# Editing a nanobody against a Corallococcus kinase

The target is a serine/threonine protein kinase from Corallococcus, and the sequence used may cover just one domain of it.

Target sequence: MTPPPSANAPPAPPVEDAAKAVGTLQVSAIPYATVFLGAKRLGDVQGRTSFKVAPGTYTLQFQHPAGSRTYTVVVPANGTVTQDFRAPKSR

The site is a patch of strands and adjoining loops that combines nonpolar side chains with several charged ones, mostly positive. The binder is a nanobody (VHH), numbered sequentially along its chain rather than by an antibody scheme.

Starting design: QVQLVEYGGGSVQAGGYLRLSCVASGSTSSIDVTGWYRQAPGKERELVASIFKDGDTDYADSVKGRFTISRDNAKNTVYLQMNSLKPEDTAVYYCAALVWTGSFRAYWGQGTQVTVSS

Folding the sequences together gives this model.
Amino acid sequence: MTPPPSANAPPAPPVEDAAKAVGTLQVSAIPYATVFLGAKRLGDVQGRTSFKVAPGTYTLQFQHPAGSRTYTVVVPANGTVTQDFRAPKSR
Amino acid sequence: QVQLVEYGGGSVQAGGYLRLSCVASGSTSSIDVTGWYRQAPGKERELVASIFKDGDTDYADSVKGRFTISRDNAKNTVYLQMNSLKPEDTAVYYCAALVWTGSFRAYWGQGTQVTVSS
């Protein structure tokens, strides 16, 4: 007997069609940073790079050995949000 | 707003030299740091050198001793002197400036091609 997907499936409203659309997060990290979107490590950025990201509101973190900074960004459907970061100098 | 234009790219033989210029125009007084980046086809963009408002510089390990970044504030121009060029230096070179206008904003030039033949 295959357990049916029971009728008690939570009524999750399909509130976000964001998965069908893709936004662009463009970042510049001068001179560089490691970039996180929420808990996900996006990668090491030297200068400018772009990521395709589902629309939504995210915590964007730039990590650098001399200091880190966090931003709240809203990624639009089929659009671009830009966030730039200046790292503190290391000695 | 700031506009950046790179000059000085071209083709040279290995062992040669080039000097790149990054000319800034617009609201240039708030530029905090200017850097040179490069990107070869199929590779990620990488830092080459940067110069901060206070004059401190930073270089990628691969170019130390061969490249020199410098600035002429009167001309709003940042230079990259590239000596002892190698085929591995072949890339599009981009100038970037980070400007404070209530938040940091990065501005980028269009890029200039440097090609080093063996």
């Amino acid at each position: 007997m295959t357990p049916p997907p029971s009728a008690n499936a939570p009524p999750a409203p399909p509130v976000e069609d964001a998965a069908k659309a893709v936004g662009t997060l463009q970042v510049s990290a001068i001179p560089y940073a490691t970039v996180f979107l929420g808990a996900k490590r996006l990668g090491d950025v030297q200068g400018r790079t772009s990521f395709k990201v589902a629309p939504g509101t995210y915590t964007l973190q730039f990590q650098h050995p001399a200091g880190s900074r966090t931003y709240t960004v809203v990624v639009p459907a089929n659009g671009t949000v830009t966030q730039d970061f200046r790292a503190p100098k290391s000695r | 707003q700031v506009q950046l234009v790179e000059y000085g790219g071209g083709s040279v033989q290995a062992g040669g030299y080039l000097r790149l210029s990054c000319v800034a125009s617009g609201s240039t007084s708030s530029i905090d740091v200017t850097g040179w980046y490069r990107q070869a086809p199929g590779k990620e963009r990488e830092l080459v050198a940067s110069i901060f408002k206070d004059g401190d510089t930073d270089y990628a390990d691969s170019v130390k001793g061969r490249f020199t970044i410098s600035r002429d504030n009167a001309k709003n121009t940042v230079y990259l002197q590239m000596n002892s060029l190698k085929p591995e230096d072949t890339a599009v070179y981009y100038c970037a400036a980070l400007v404070w206008t209530g938040s940091f904003r990065a501005y980028w030039g269009q890029g200039t091609q440097v090609t080093v033949s063996s």

At the start, the binder's framework residues Tyr37, Leu47 and Trp108 cover the target's Ile30, Pro31 and Gly47. CDR1 and CDR3 meet target Arg86, CDR3 also reaches target Asp84, and CDR2 faces target Lys89. Each design is compared with the working design, the best one so far. All structures and outcomes here are computed predictions, plausible but untested by experiment.

## L98Y

What happens when the binder's Leu98, in CDR3, becomes tyrosine?

Result: L98Y ranks worse than the starting design. Leu98 rests against target Ile30 and Arg86, while the tyrosine variant has no reliably predicted pose. A rigid ring with a polar tip may be awkward to fit between those side chains.

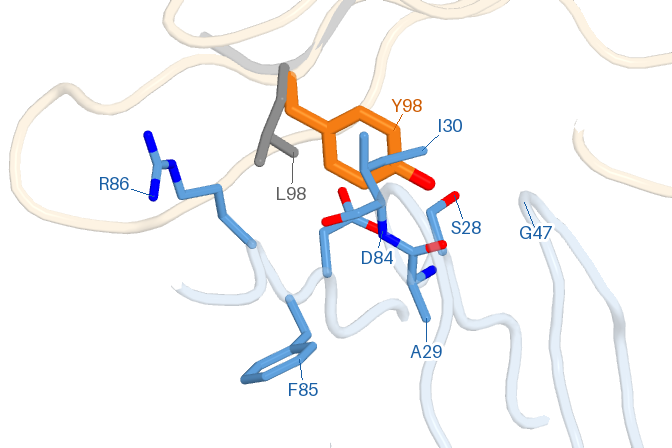
L98Y overlaid on the earlier pose near target Ile30 and Arg86, with the old side chain gray, the new one orange and target residues blue. The close-ups each come from a single predicted structure, whose polar contacts are dashed; the description keeps to bonds found in a majority of the models.

## L98I

How does isoleucine fare at the same position?

Result: L98I is expected to reduce affinity sharply, and the model cannot place the binder with confidence. Isoleucine matches leucine in size and oiliness but branches closer to the backbone, so shape seems to matter beside target Ile30 and Arg86 in this setting.

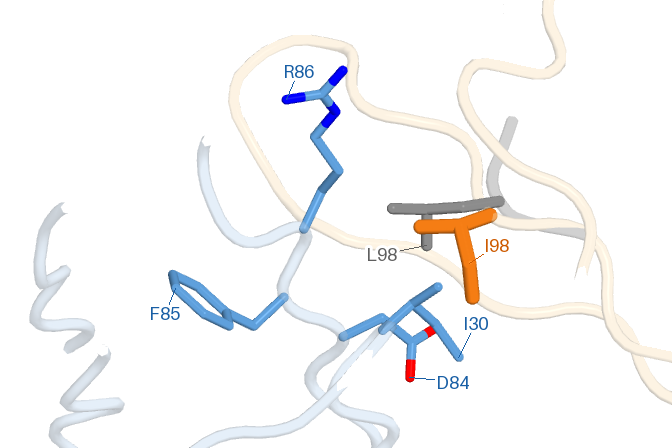
L98I superimposed on the earlier pose, beside target Ile30, Phe85 and Arg86.

## F104D

What does aspartate do in place of the binder's Phe104, also in CDR3?

Result: F104D scores far below the working design. Phe104 lies against target Arg86, and an aromatic face suits arginine's flat charged group. Aspartate could in principle pair with that charge, but this variant yields no dependable pose to show it.

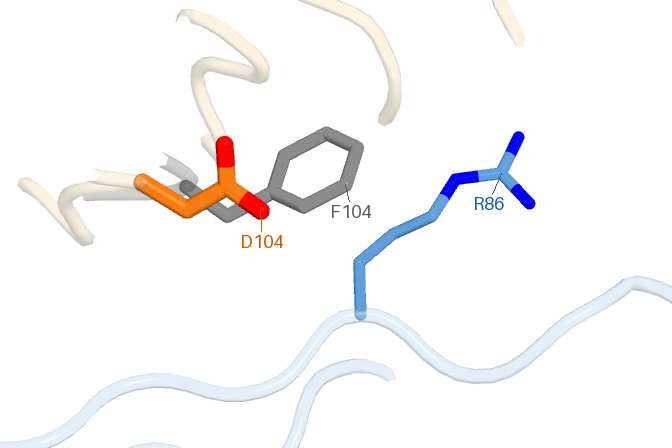
F104D laid onto the earlier pose, next to target Arg86.

## V33I

What if the binder's Val33, in CDR1, grows to isoleucine?

Result: V33I is predicted to stabilize the complex and joins the working design. Valine only grazes target Ile30 and Arg86, whereas isoleucine packs against both, probably because its extra carbon fills a gap. Binder Leu47 also gains packing against target Gln46.

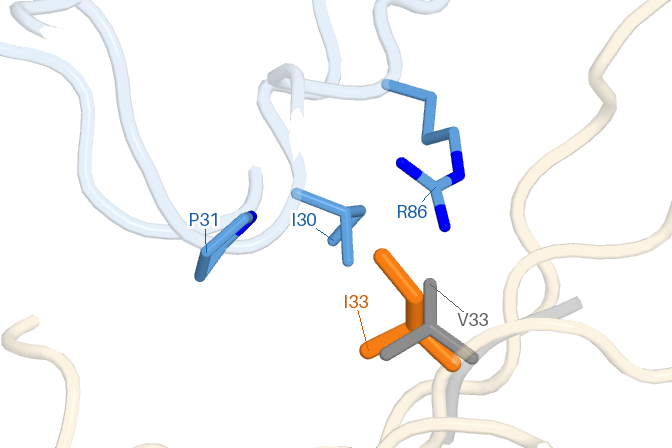
V33I with target Ile30, Pro31 and Arg86.

## L98I on the V33I design

How does L98I behave with Ile33 in the binder?

Result: It ranks far worse than the working design. Leucine's packing on target Ile30 and Arg86 again gives way to an uncertain pose, so enlarging position 33 does not compensate for the edit.

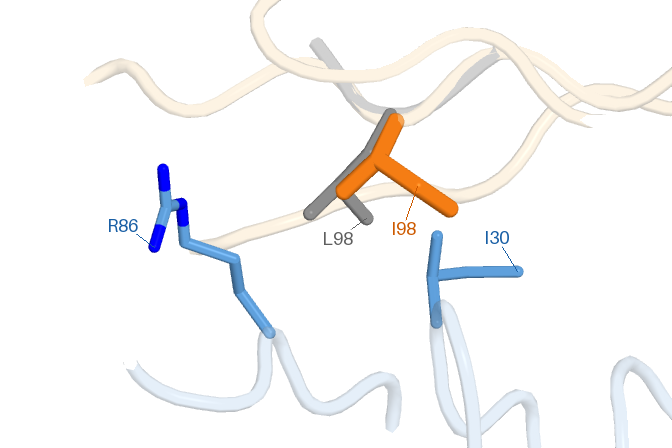
L98I overlaid on the earlier pose, with target Ile30 and Arg86.

## F52Y

What comes of turning the binder's Phe52, in CDR2, into tyrosine?

Result: F52Y is expected to enhance affinity, and the working design now carries V33I/F52Y. Both rings pack against target Lys89, so the contacts do not explain the gain. The added hydroxyl may simply suit these charged surroundings.

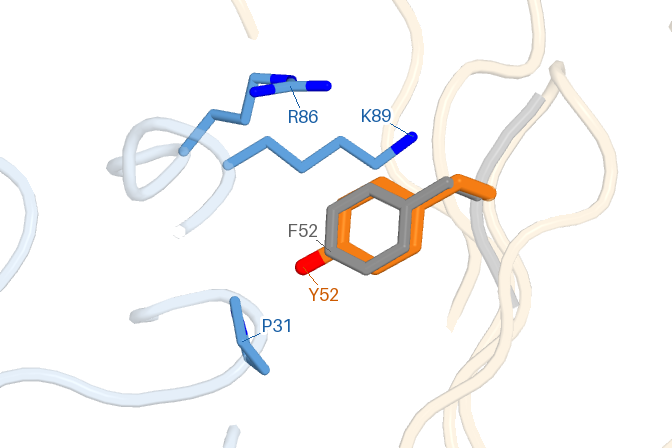
F52Y with target Pro31, Arg86 and Lys89.

## D54S

What is the effect of serine in place of the binder's Asp54, in CDR2?

Result: D54S scores below the working design. Aspartate forms a salt bridge with target Lys89, while the shorter, neutral serine keeps no lasting contact with the target. The lost charge pairing is the likely cost.

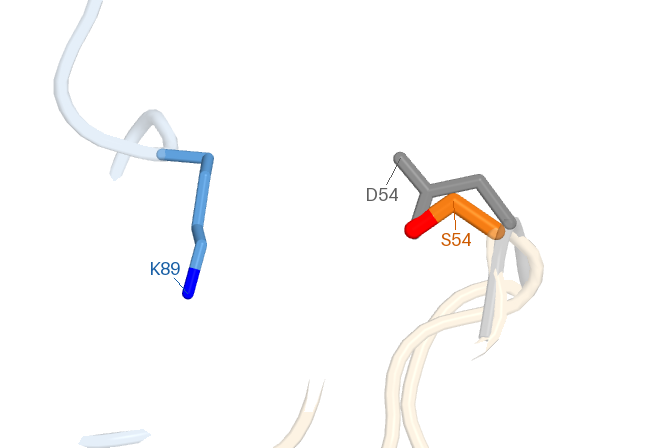
D54S beside target Lys89.

## S50G/L98I

What happens when L98I is paired with glycine at the binder's Ser50, in CDR2?

Result: S50G/L98I is predicted to destabilize the complex severely, leaving no trustworthy pose. Ser50 merely brushes target Pro31, whereas Leu98 packs on target Ile30 and Arg86. Since L98I has fared badly without it, the effect of S50G remains unclear.

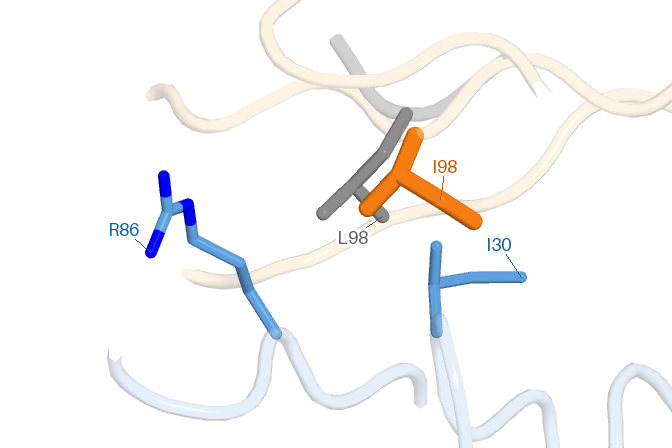
The L98I edit of this pair, placed on the earlier pose near target Ile30 and Arg86.

## L98I on the V33I/F52Y design

And how does L98I do as the only edit to the current working design?

Result: It scores far lower, again without a reliable pose. With the rest of CDR3 unchanged, leucine appears the better fit against target Ile30 and Arg86, and S50G is not needed for a large drop.

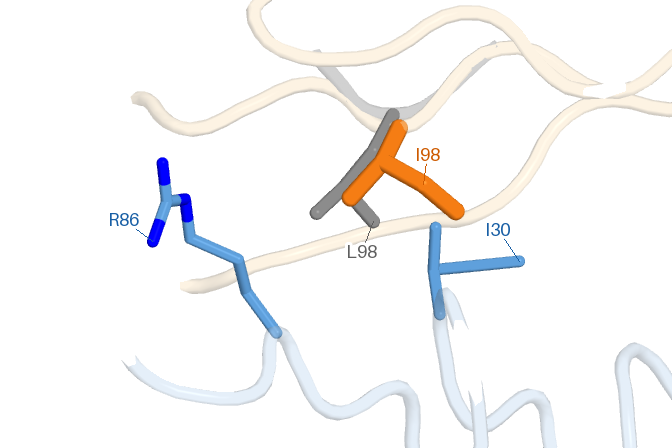
L98I superimposed on the earlier pose, by target Ile30 and Arg86.

## R105K/A106R

What if the binder's CDR3 takes lysine at Arg105 and arginine at Ala106?

Result: R105K/A106R ranks far worse, and the binder's placement becomes uncertain. Arg105 makes only glancing contact with target Asp84, but Ala106 packs against that residue and hydrogen-bonds to it through the backbone. A long arginine could crowd this close approach, though the two edits cannot be judged separately.

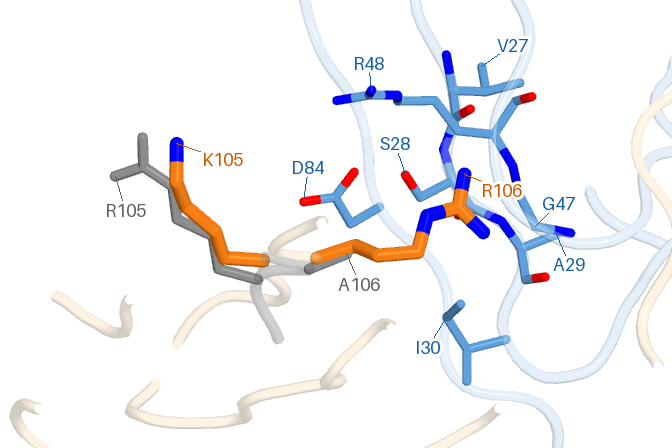
R105K/A106R laid onto the earlier pose, among target Ser28, Ile30, Arg48 and Asp84.

## A106G

How does the binder respond when Ala106 shrinks to glycine?

Result: A large reduction in affinity is expected from A106G, and no convincing pose emerges. Glycine could still make a backbone hydrogen bond to target Asp84, but it lacks alanine's methyl group and loosens the chain. Either change might weaken that contact.

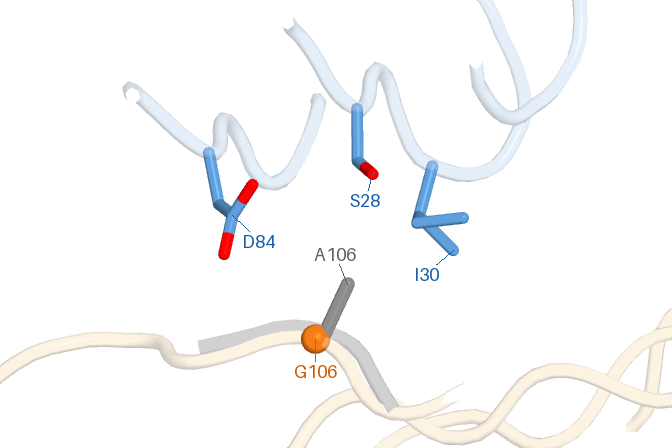
A106G overlaid on the earlier pose, with target Ser28, Ile30 and Asp84.

## L98E/A106D

What do acidic side chains do at the binder's Leu98 and Ala106?

Result: L98E/A106D scores far below the working design, with no settled pose. Glutamate would put a charge where leucine meets the nonpolar target Ile30, and aspartate would bring a like charge close to target Asp84. Either or both could account for the drop.

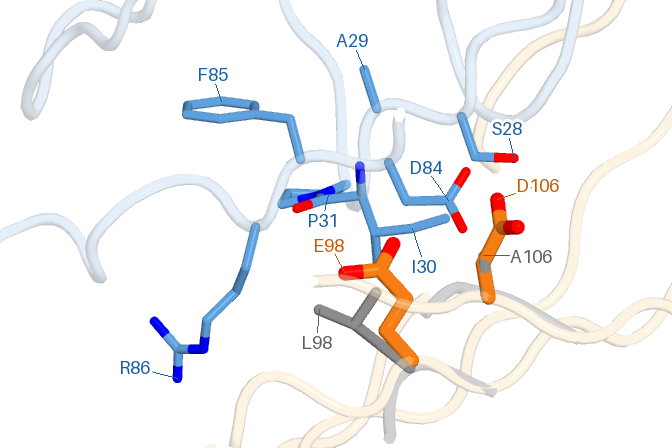
L98E/A106D placed on the earlier pose, near target Ile30, Asp84 and Arg86.

## F104N

How does asparagine compare with the binder's Phe104?

Result: F104N is predicted to destabilize the complex greatly. Asn104 still packs on target Arg86, and binder Trp100 now does too, so the contacts alone do not account for the loss. A small neutral amide may fall short because it offers arginine neither a broad ring nor an opposite charge.

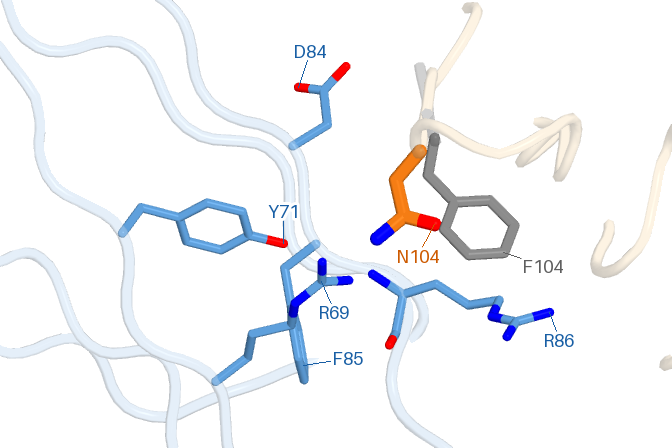
F104N with target Arg69, Tyr71, Asp84, Phe85 and Arg86.

## A106E

What happens with glutamate at the binder's Ala106?

Result: A106E ranks far worse and cannot be positioned reliably. Alanine's close fit against target Asp84 presumably leaves little room for a longer side chain, especially one of like charge. With the glycine result, this suggests a narrow tolerance at position 106.

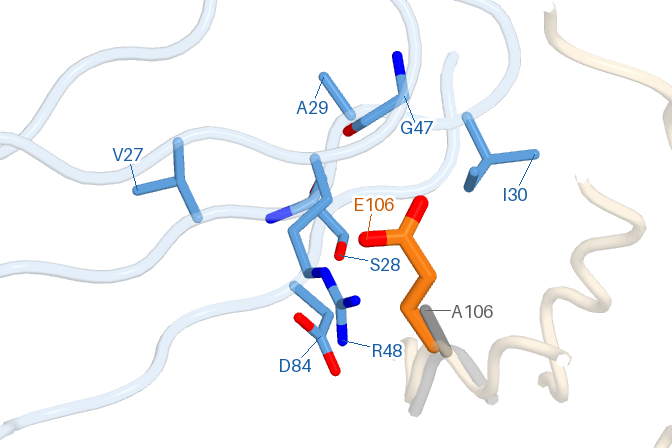
A106E superimposed on the earlier pose, near target Ser28, Arg48 and Asp84.

## L98W

What if the binder's Leu98 becomes tryptophan?

Result: L98W is expected to reduce affinity substantially, and its pose is unresolved. As with tyrosine, a large ring probably exceeds the space that leucine occupies between target Ile30 and Arg86.

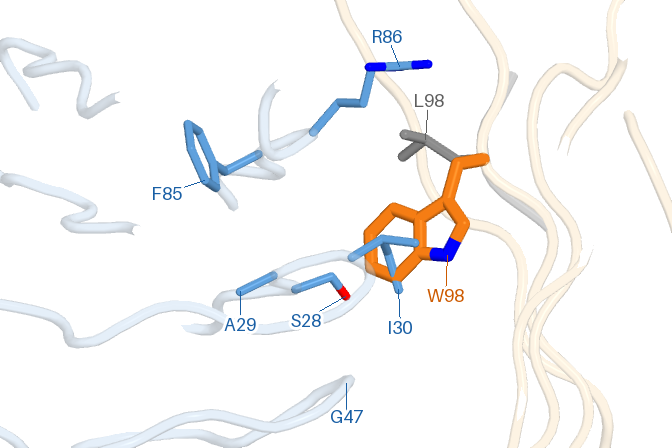
L98W laid onto the earlier pose, with target Ile30, Phe85 and Arg86.

## F104L

How does leucine fare in place of the binder's Phe104?

Result: F104L scores far below the working design and gives no dependable pose. Leucine is nonpolar but has no flat face to lay against target Arg86, so hydrophobic character alone seems insufficient here.

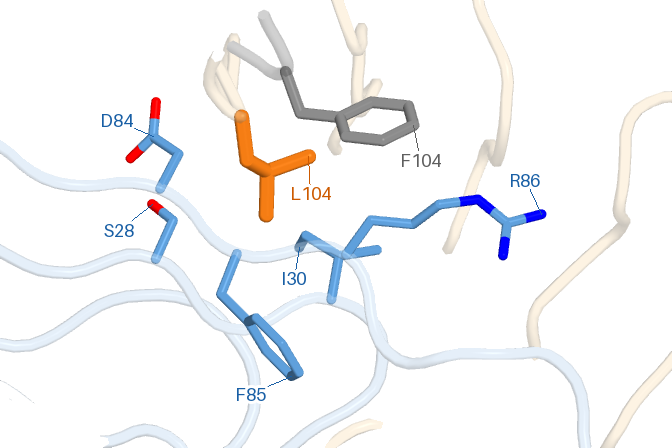
F104L overlaid on the earlier pose, near target Asp84, Phe85 and Arg86.

## D32S/R105I

What follows from serine at the binder's Asp32, in CDR1, together with isoleucine at its Arg105?

Result: D32S/R105I is predicted to destabilize the complex markedly, and the pose is left in doubt. Serine cannot reproduce the salt bridge from Asp32 to target Arg86, while Arg105 has only marginal contact with target Asp84. Losing the bridge is a plausible cause, but neither edit is tested alone.

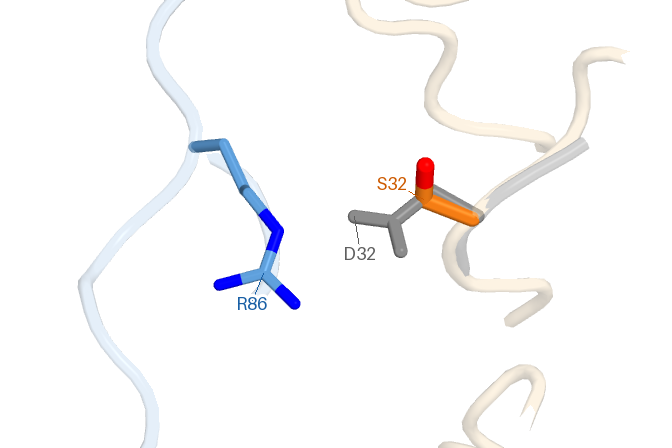
The D32S edit of this pair, placed on the earlier pose beside target Arg86.

## D56Y

What does tyrosine do at the binder's Asp56, in CDR2?

Result: D56Y ranks worse. Tyrosine retains aspartate's packing on target Lys89 but gives up the salt bridge. Elsewhere, binder Tyr52 gains contact with target Arg86, and binder Trp108 loses its packing on target Ile30. As at position 54, the lysine appears to favor an acidic partner.

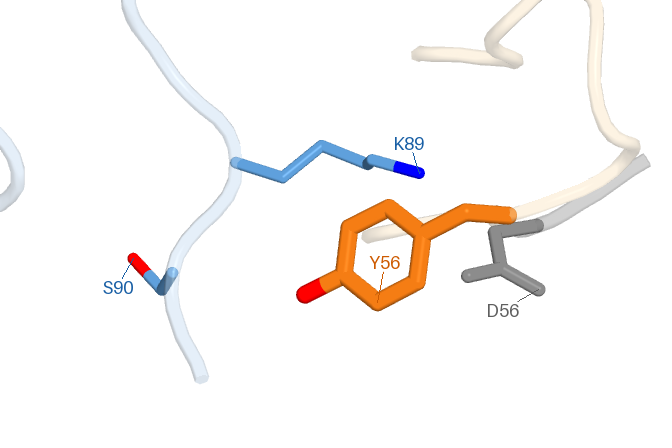
D56Y with target Lys89 and Ser90.

## L98I/F104D

What happens when the binder takes isoleucine at 98 and aspartate at 104 together?

Result: L98I/F104D is expected to enhance affinity and becomes the working design. Ile98 keeps leucine's contacts with target Ile30 and Arg86 and also reaches target Phe85. Asp104 packs on target Arg86 as phenylalanine did, but adds salt bridges to target Arg69 and Arg86 and a hydrogen bond to the Arg86 backbone. Binder Trp100 comes to rest on that arginine, while binder Ile33 loses its packing there.

Each edit alone ranks far worse, L98I on this same background and F104D on the starting design, so neither can take sole credit. Perhaps removing the ring and reshaping position 98 together let CDR3 settle where the aspartate reaches both arginines.

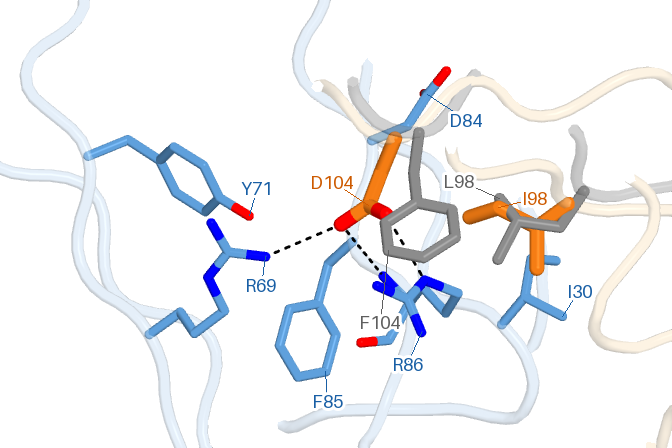
L98I/F104D with target Ile30, Arg69, Phe85 and Arg86.

## The final design

The best design overall carries V33I/F52Y/L98I/F104D. It ranks far better than the start, and its interface is predicted with confidence.

Final design: QVQLVEYGGGSVQAGGYLRLSCVASGSTSSIDITGWYRQAPGKERELVASIYKDGDTDYADSVKGRFTISRDNAKNTVYLQMNSLKPEDTAVYYCAAIVWTGSDRAYWGQGTQVTVSS

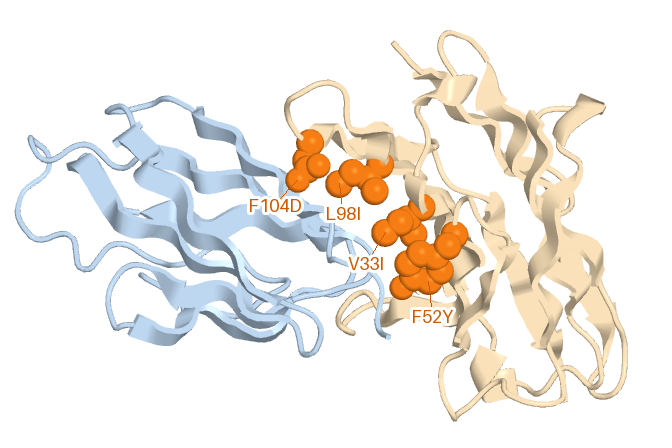
The whole final complex, with the target pale blue, the binder pale orange and side chains that differ from the start as orange spheres.

## What does this target want from a binder?

The predictions favor compact nonpolar side chains around target Ile30: isoleucine at binder position 33, and leucine or isoleucine at 98, depending on position 104. Leu98 goes with Phe104, but Ile98 with Asp104 ranks higher and should be treated as a unit.

They also favor acids facing the target's positive charges. Binder Asp32 and Asp104 pair with target Arg86, and Asp104 with target Arg69 as well. Binder Asp54 and Asp56 pair with target Lys89, where Tyr52 supplies a ring. Alanine is preferred at binder position 106, against target Asp84. Framework Tyr37, Leu47 and Trp108 add packing and hydrogen bonds around target Ser28, Ile30, Pro31 and Gln46, although no edit tests them.

The predictions argue against large rings at binder position 98, asparagine or leucine at 104, glycine or long charged side chains at 106, and removing the acids that face target Lys89.